Substitutions in a minibinder against Parkinson disease protein 7

The target is Parkinson disease protein 7, with this sequence: MASKRALVILAKGAEEMETVIPVDVMRRAGIKVTVAGLAGKDPVQCSRDVVICPDASLEDAKKEGPYDVVVLPGGNLGAQNLSESAAVKEILKEQENRKGLIAAICAGPTALLAHEIGFGSKVTTHPLAKDKMMNGGHYTYSENRVEKDGLILTSRGPGTSFEFALAIVEALNGKEVAAQVKAPLVLKD

The starting design is a 64-residue minibinder: SYGGYTEAQVRKRVRQVVGDYLFDNMEEYAHLTDAEVEALRAELYARLLARVESGEVSMEEFFQ

The predicted pose of the binder on its target:
Amino acid sequence: MASKRALVILAKGAEEMETVIPVDVMRRAGIKVTVAGLAGKDPVQCSRDVVICPDASLEDAKKEGPYDVVVLPGGNLGAQNLSESAAVKEILKEQENRKGLIAAICAGPTALLAHEIGFGSKVTTHPLAKDKMMNGGHYTYSENRVEKDGLILTSRGPGTSFEFALAIVEALNGKEVAAQVKAPLVLKD
Amino acid sequence: SYGGYTEAQVRKRVRQVVGDYLFDNMEEYAHLTDAEVEALRAELYARLLARVESGEVSMEEFFQ
Repeated sequence: MASKRALVILAKGAEEMETVIPVDVMRRAGIKVTVAGLAGKDPVQCSRDVVICPDASLEDAKKEGPYDVVVLPGGNLGAQNLSESAAVKEILKEQENRKGLIAAICAGPTALLAHEIGFGSKVTTHPLAKDKMMNGGHYTYSENRVEKDGLILTSRGPGTSFEFALAIVEALNGKEVAAQVKAPLVLKD
Repeated sequence: SYGGYTEAQVRKRVRQVVGDYLFDNMEEYAHLTDAEVEALRAELYARLLARVESGEVSMEEFFQ
């Protein structure tokens, strides 16, 4: 009965569409979404210079855990910042250990590799991140626009952001809720 | 044949280096279609492999 909760980790250089679209779609589904700034509460400059104000610092948001999903947007610099963060590693390891959903899009899945999360899973990425993601042979690669293998949900880029977001909604709240959220978005089929 | 490395080891390392370059420069190539990305990957692979085979790149440094 309680609403599901989502943590979106926002780093400098994040891809705006991959951040905002999942937040918007998940909130339409009744999911309580926290946008957490990796470096604190200050506004975050994203990859196309849109400035997004987080809801909280990641440090504070972590104290309010756990979350039903942890979401990693892409953006080349954004994904690198997520990959270099010990706090992100800790959050992802804890989420994996509790068998919670982890969702990453575009370059974001490379942070899963960096933190050794979800090894053995079938994943997708932005095409330009494929070789990096596949270093060491820890994953099986998919060219599907959205790929879900157990608790690891991945997608390809800004153009798959709606599909990615609706897959999160389906995983948390079911197919009927996802369909109800999808209908008013007027997506092209 | 490649300074004590096998052909497979060299080719794997070339793919890794090309992959790292594409990732590091993702924003500059983000306008490309999947087909254009594959063509770019192939071109970069061929160029880097040729530099390795010509000795332009030290094997020891390349595998660092």

All structures and changes in binding described here come from computation, and none has been measured.

Binding is evaluated for L22V, F23L, D24A and E27Q, which together are predicted to hurt it. The comparison is with the reference, meaning the best design so far, here the starting design. In its first helix, L22 rests against target L128, F23 fills a pocket lined by target N76, Q80, A107, T110, A129 and K132, D24 grazes target N76 and Q80, and E27 forms a salt bridge with target R48. The mutant cannot be placed reliably on the target. Smaller nonpolar side chains and the lost charge pair may both contribute.

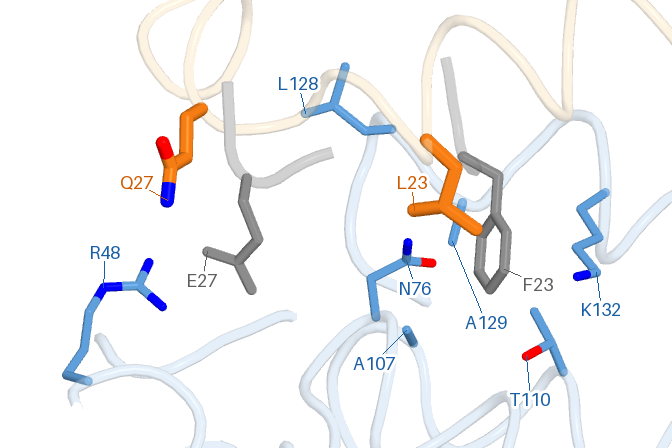
F23L and E27Q near target R48, N76, A107 and A129, with old side chains gray, new ones orange and target residues blue. Here and below, any dashes link polar atoms that lie close in one sampled model; the description keeps to bonds found in a majority of the models.

The Y29H, R41W mutant is predicted to bind the target worse. In the reference, Y29 leans on target L128, while R41, in the second helix, forms a salt bridge with target D131 and a hydrogen bond to the backbone of target P127. The mutant's binding position is uncertain, but tryptophan cannot keep that salt bridge, and the more polar histidine may be a poorer partner for leucine.

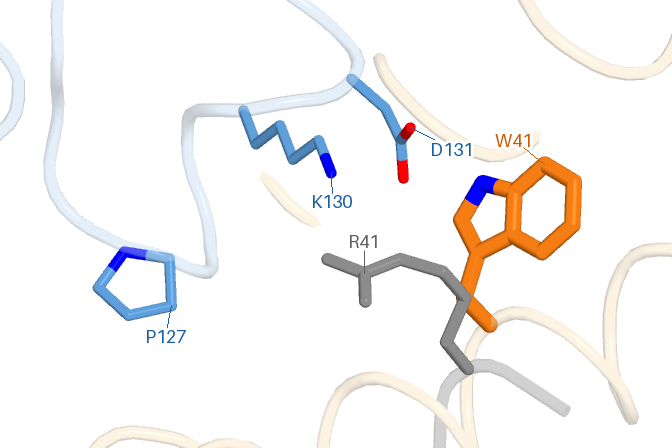
R41W beside target P127, K130 and D131.

The Q16Y, F23W, Y29I, A30V form of the binder is expected to grip the target less tightly. Binder Q16 and the loop residue A30 only brush target N135 and L128, respectively, whereas F23 and Y29 make firmer contacts. Tryptophan may be too bulky for the F23 pocket, though with four substitutions and no dependable model of the complex, the cause stays open.

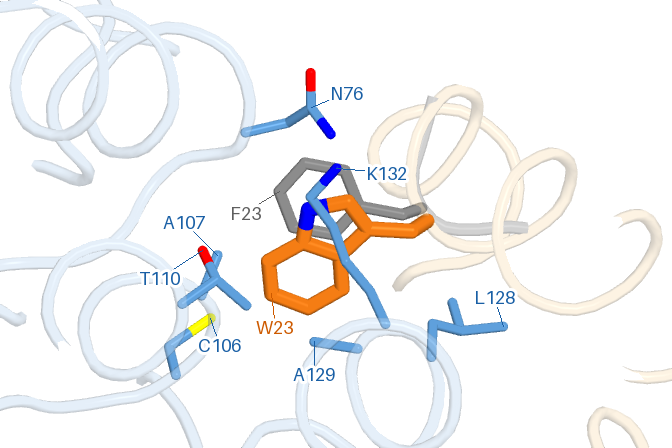
F23W laid onto the reference pose, among target N76, C106, A107, T110 and A129.

With G19F and R41L under evaluation, the result is a looser predicted binder than the reference. Binder G19, in the first helix, lies at the edge of contact with target D131, the salt-bridge partner of binder R41. The new contacts are unresolved, but putting two nonpolar side chains near this carboxylate plausibly leaves it without a suitable partner.

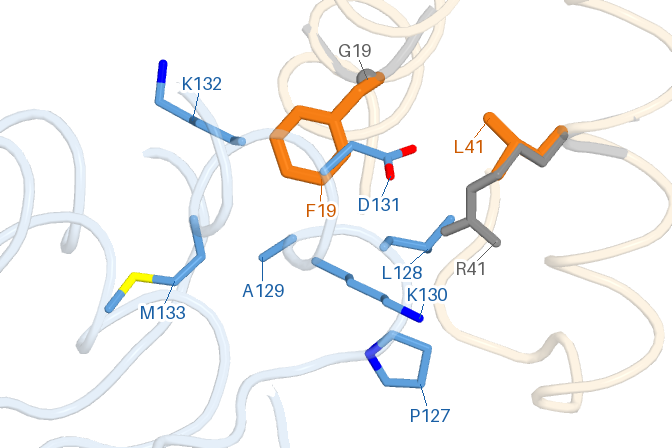
R41L and G19F laid onto the reference pose, along target residues P127 to M133.

Incorporating N25R and V37I is predicted to boost affinity, and this mutant becomes the reference. Binder position 25 has no lasting contact with the target as either residue. In the second helix, I37 meets target L128 as valine did. Its extra carbon may give a snugger fit, but the unchanged contacts do not show which substitution matters.

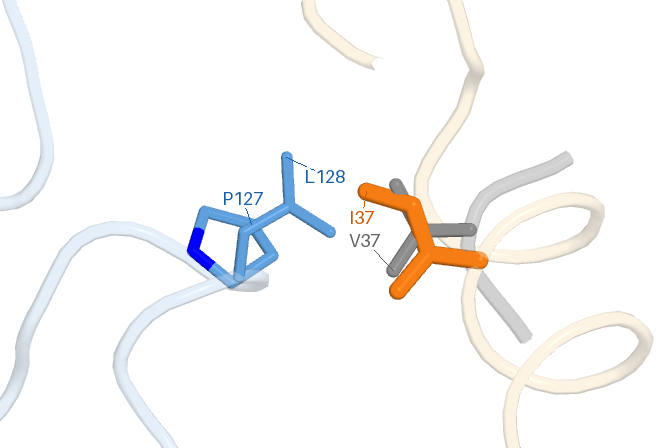
V37I beside target P127 and L128.

Following D24N and R41M, the binder is predicted to bind much more weakly. Binder D24 has only glancing contact with target N76 and Q80, so losing the polar bonds of R41 seems the likelier cause. Methionine is long and flexible but offers neither a charge for target D131 nor a hydrogen-bond donor for the target P127 backbone. No reliable bound structure is available to check this.

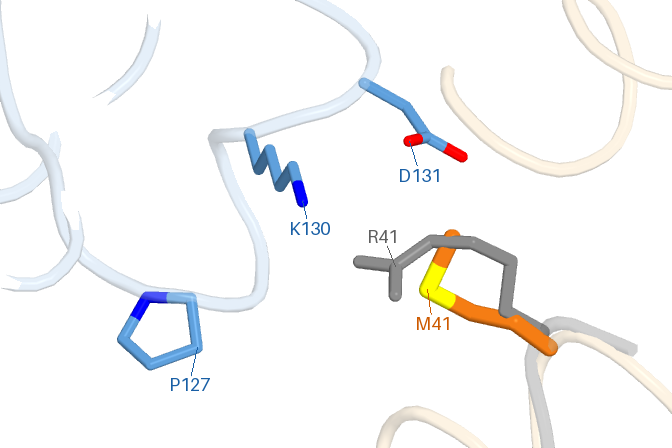
R41M beside target P127, K130 and D131.

Binding is evaluated for Y29L and R41S, which are predicted to help it greatly, and both enter the reference. Binder L29 keeps the nonpolar contact with target L128. S41 gives up the salt bridge and the bond to target P127, but forms a hydrogen bond with target D131, which the tryptophan, leucine and methionine tried there may be less able to satisfy. Elsewhere, binder D24 gains a backbone hydrogen bond with target N76, and binder M26 reaches target A129. The first helix may be seating better, although neither substitution can take the credit alone.

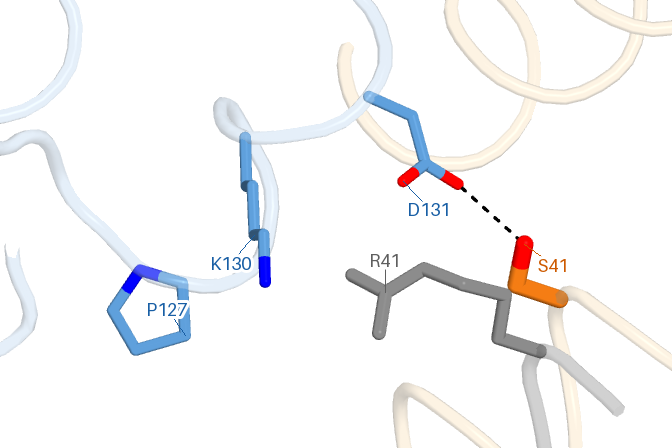
R41S beside target P127, K130 and D131.

The L22Y, F23R, M26F, I37L mutant binds the target far worse in the prediction. In the reference, M26 lies against target N76, A107, H126, L128 and A129, next to the F23 pocket, while binder L22 and I37 both touch target L128. No trustworthy arrangement emerges for the mutant. A charge in the phenylalanine's pocket is probably costly, and a rigid ring may fit badly where methionine can bend.

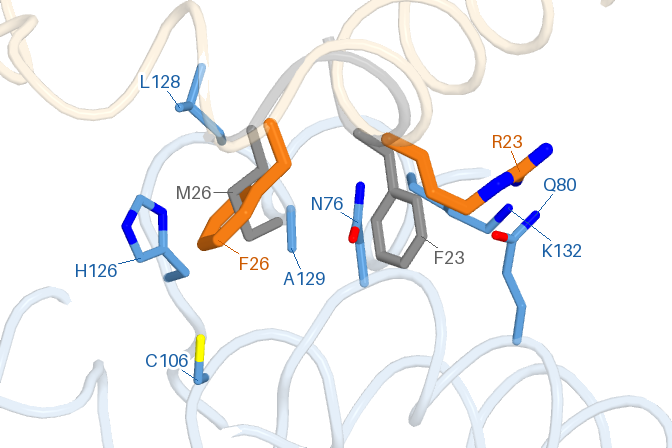
F23R and M26F laid onto the reference pose, near target N76, H126, L128 and K132.

The F23L, D24L form of the binder is modelled to grip the target far less tightly. L23 still touches target N76 and A129, but loses target Q80, A107, T110 and K132, along with its backbone hydrogen bond to N76. L24 also loses its bond to that residue, and binder M26 slips away from target A107 and A129. Leucine appears too small to fill the pocket, though D24L may share the blame.

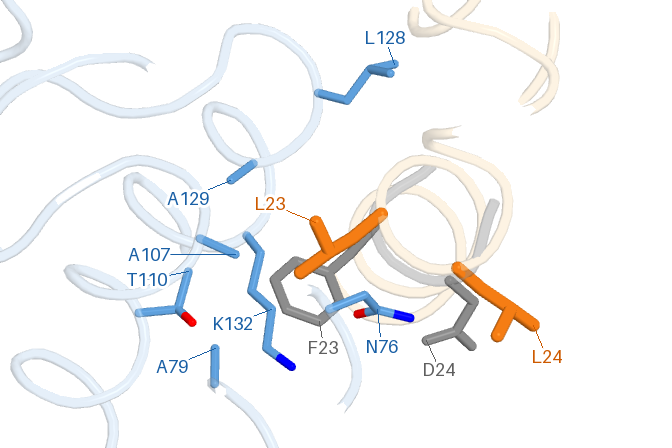
F23L and D24L near target N76, A107, T110, A129 and K132.

With K12R, D24N, R25H and I37V under evaluation, the result is a looser predicted binder than the reference. Binder position 12 makes no steady contact either way, H25 loses a faint contact with target N76, and V37 keeps target P127 and L128. N24 loses the backbone hydrogen bond with target N76, and binder M26 loses target A107. These losses near the pocket seem to outweigh a new salt bridge between binder E38 and target K130.

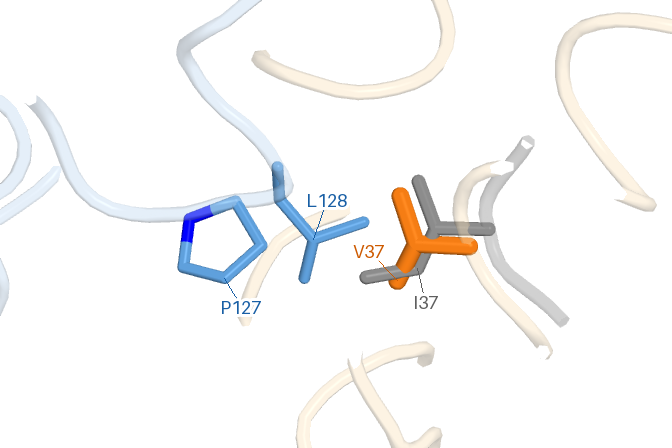
I37V beside target P127 and L128.

Incorporating E27K, D34E, S41R and A42K is expected to boost affinity, and all four pass into the reference. Binder position 27 trades its salt bridge with target R48 for a hydrogen bond to the backbone of target S47. E34 keeps its contact with target P127 and its salt bridge with target R156, though it now approaches the like-charged target E143. R41 recovers its bonds to target P127 and D131, and K42 makes no steady contact. Binder D20 loses a salt bridge with target K132, and binder M26 loses target A129. This mix of gains and losses does not clearly explain the improvement.

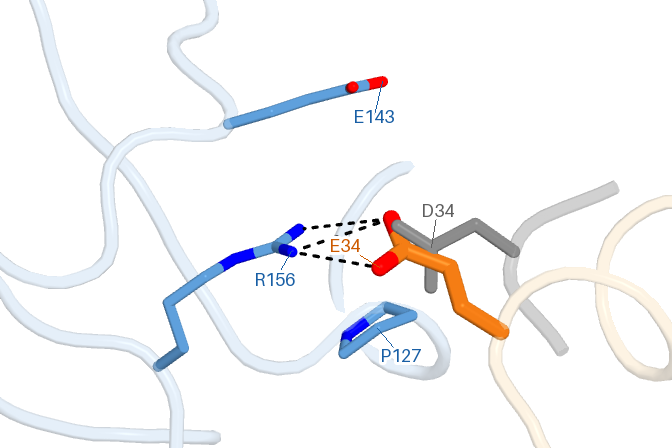
D34E among target P127, E143 and R156.

Following G3E, D24N, I37V and R41S, the binder is predicted to bind about as strongly as before, so the reference stays. Binder position 3, in a loop, does not engage the target, while N24 and V37 keep their predecessors' contacts. S41 again forms a hydrogen bond with target D131, and binder D20 regains its salt bridge with target K132. Serine and arginine both appear workable at position 41.

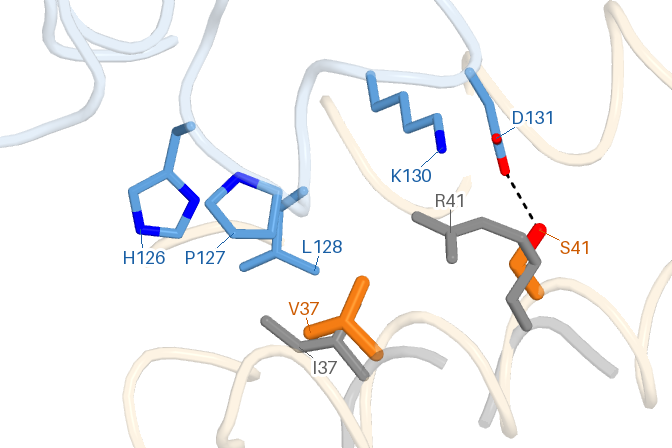
I37V and R41S near target P127, L128, K130 and D131.

Binding is evaluated for L22Q and F23M, which are predicted to hurt it severely. Glutamine puts a polar group where binder L22 covers target L128, and methionine removes the flat ring from the pocket by target A107 and T110. Either could weaken the nonpolar centre of the interface, but the mutant's placement is too uncertain to tell.

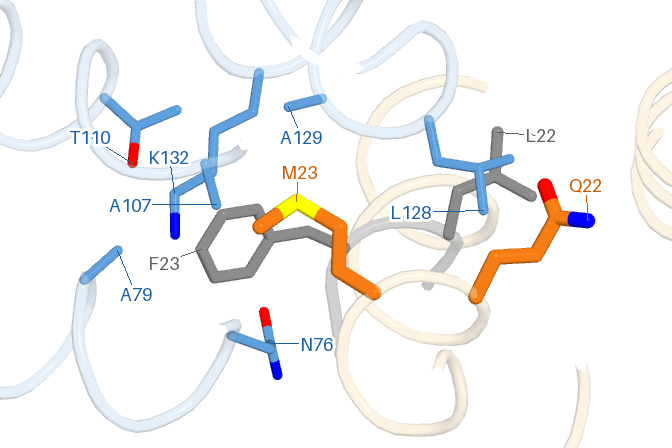
F23M and L22Q near target N76, A107, T110, L128 and A129.

The D24N, I37V mutant is computed to bind the target about as well as the reference, and is not carried forward. N24 keeps the backbone hydrogen bond with target N76, and V37 still touches target P127 and L128. This suggests that the earlier setbacks involving D24N owe more to the accompanying substitutions or to the different background.

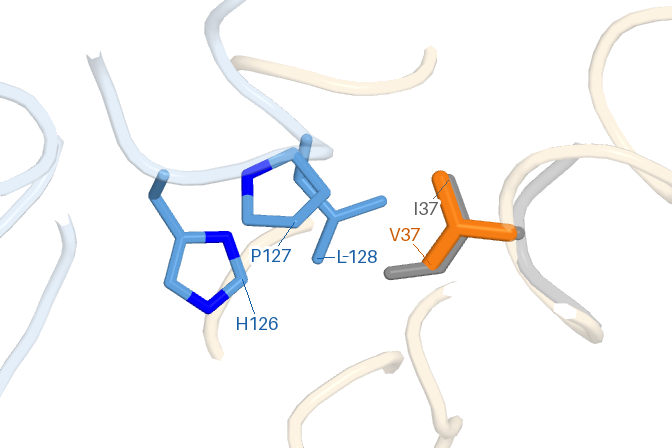
I37V beside target H126, P127 and L128.

The L29Y, I37V form of the binder is predicted to grip the target about as tightly, leaving the reference unchanged. Both positions return to their starting residues and stay against target L128, and binder D20 again pairs with target K132. In this background, L29 and I37 seem dispensable, even though each arrived in an improved mutant.

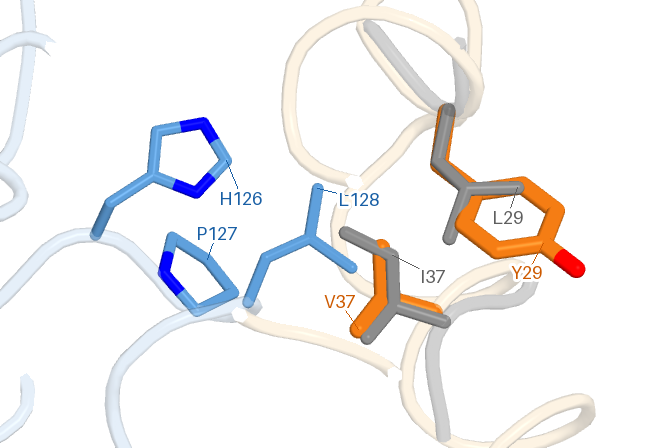
I37V and L29Y beside target H126, P127 and L128.

With F23L and K27R under evaluation, the result is a far looser predicted binder than the reference. L23 keeps target N76, A129 and K132 but no longer reaches target A107 or T110. R27 retains the bond to target S47 while bringing its positive charge close to target R48. Binder D24 loses its bond with target N76, and binder M26 exchanges target A107 for C106. An underfilled pocket again fits the result, and charge repulsion may add to it.

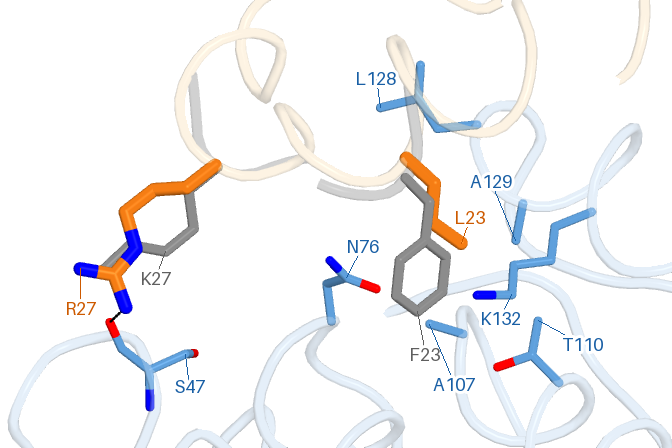
F23L and K27R near target S47, N76, A107, T110 and K132.

The best design overall carries N25R, E27K, Y29L, D34E, V37I and A42K. It is predicted to bind far better than the starting design, and its interface is modelled with confidence. Its sequence is: SYGGYTEAQVRKRVRQVVGDYLFDRMKELAHLTEAEIEALRKELYARLLARVESGEVSMEEFFQ

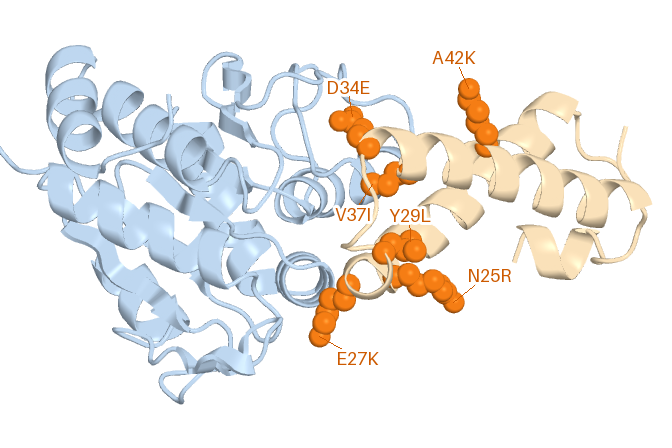
The whole final complex, with the target pale blue, the binder pale orange and side chains that differ from the start as orange spheres.

Against this target, the predictions favor a nonpolar centre built on binder F23 and M26. The phenylalanine fills the pocket formed by target N76, A107, T110, A129 and K132, and the methionine spans target N76, A107, H126 and L128. Every mutant that replaces F23 fares worse, although none changes it alone. Around target L128, the favored binder side chains are hydrophobic: leucine at 22, leucine or tyrosine at 29, and isoleucine or valine at 37.

At the rim, the predictions favor polar partners on the binder: arginine or serine at 41 for target D131, an acidic residue at 34 for target R156, and aspartate or asparagine at 24 beside target N76. Lysine at 27 is compatible with a bond to the target S47 backbone. The choices to avoid, all inferred from combined substitutions, are nonpolar residues at 41, smaller or more polar residues at 22, arginine at 27 next to target R48 and, above all, replacing F23.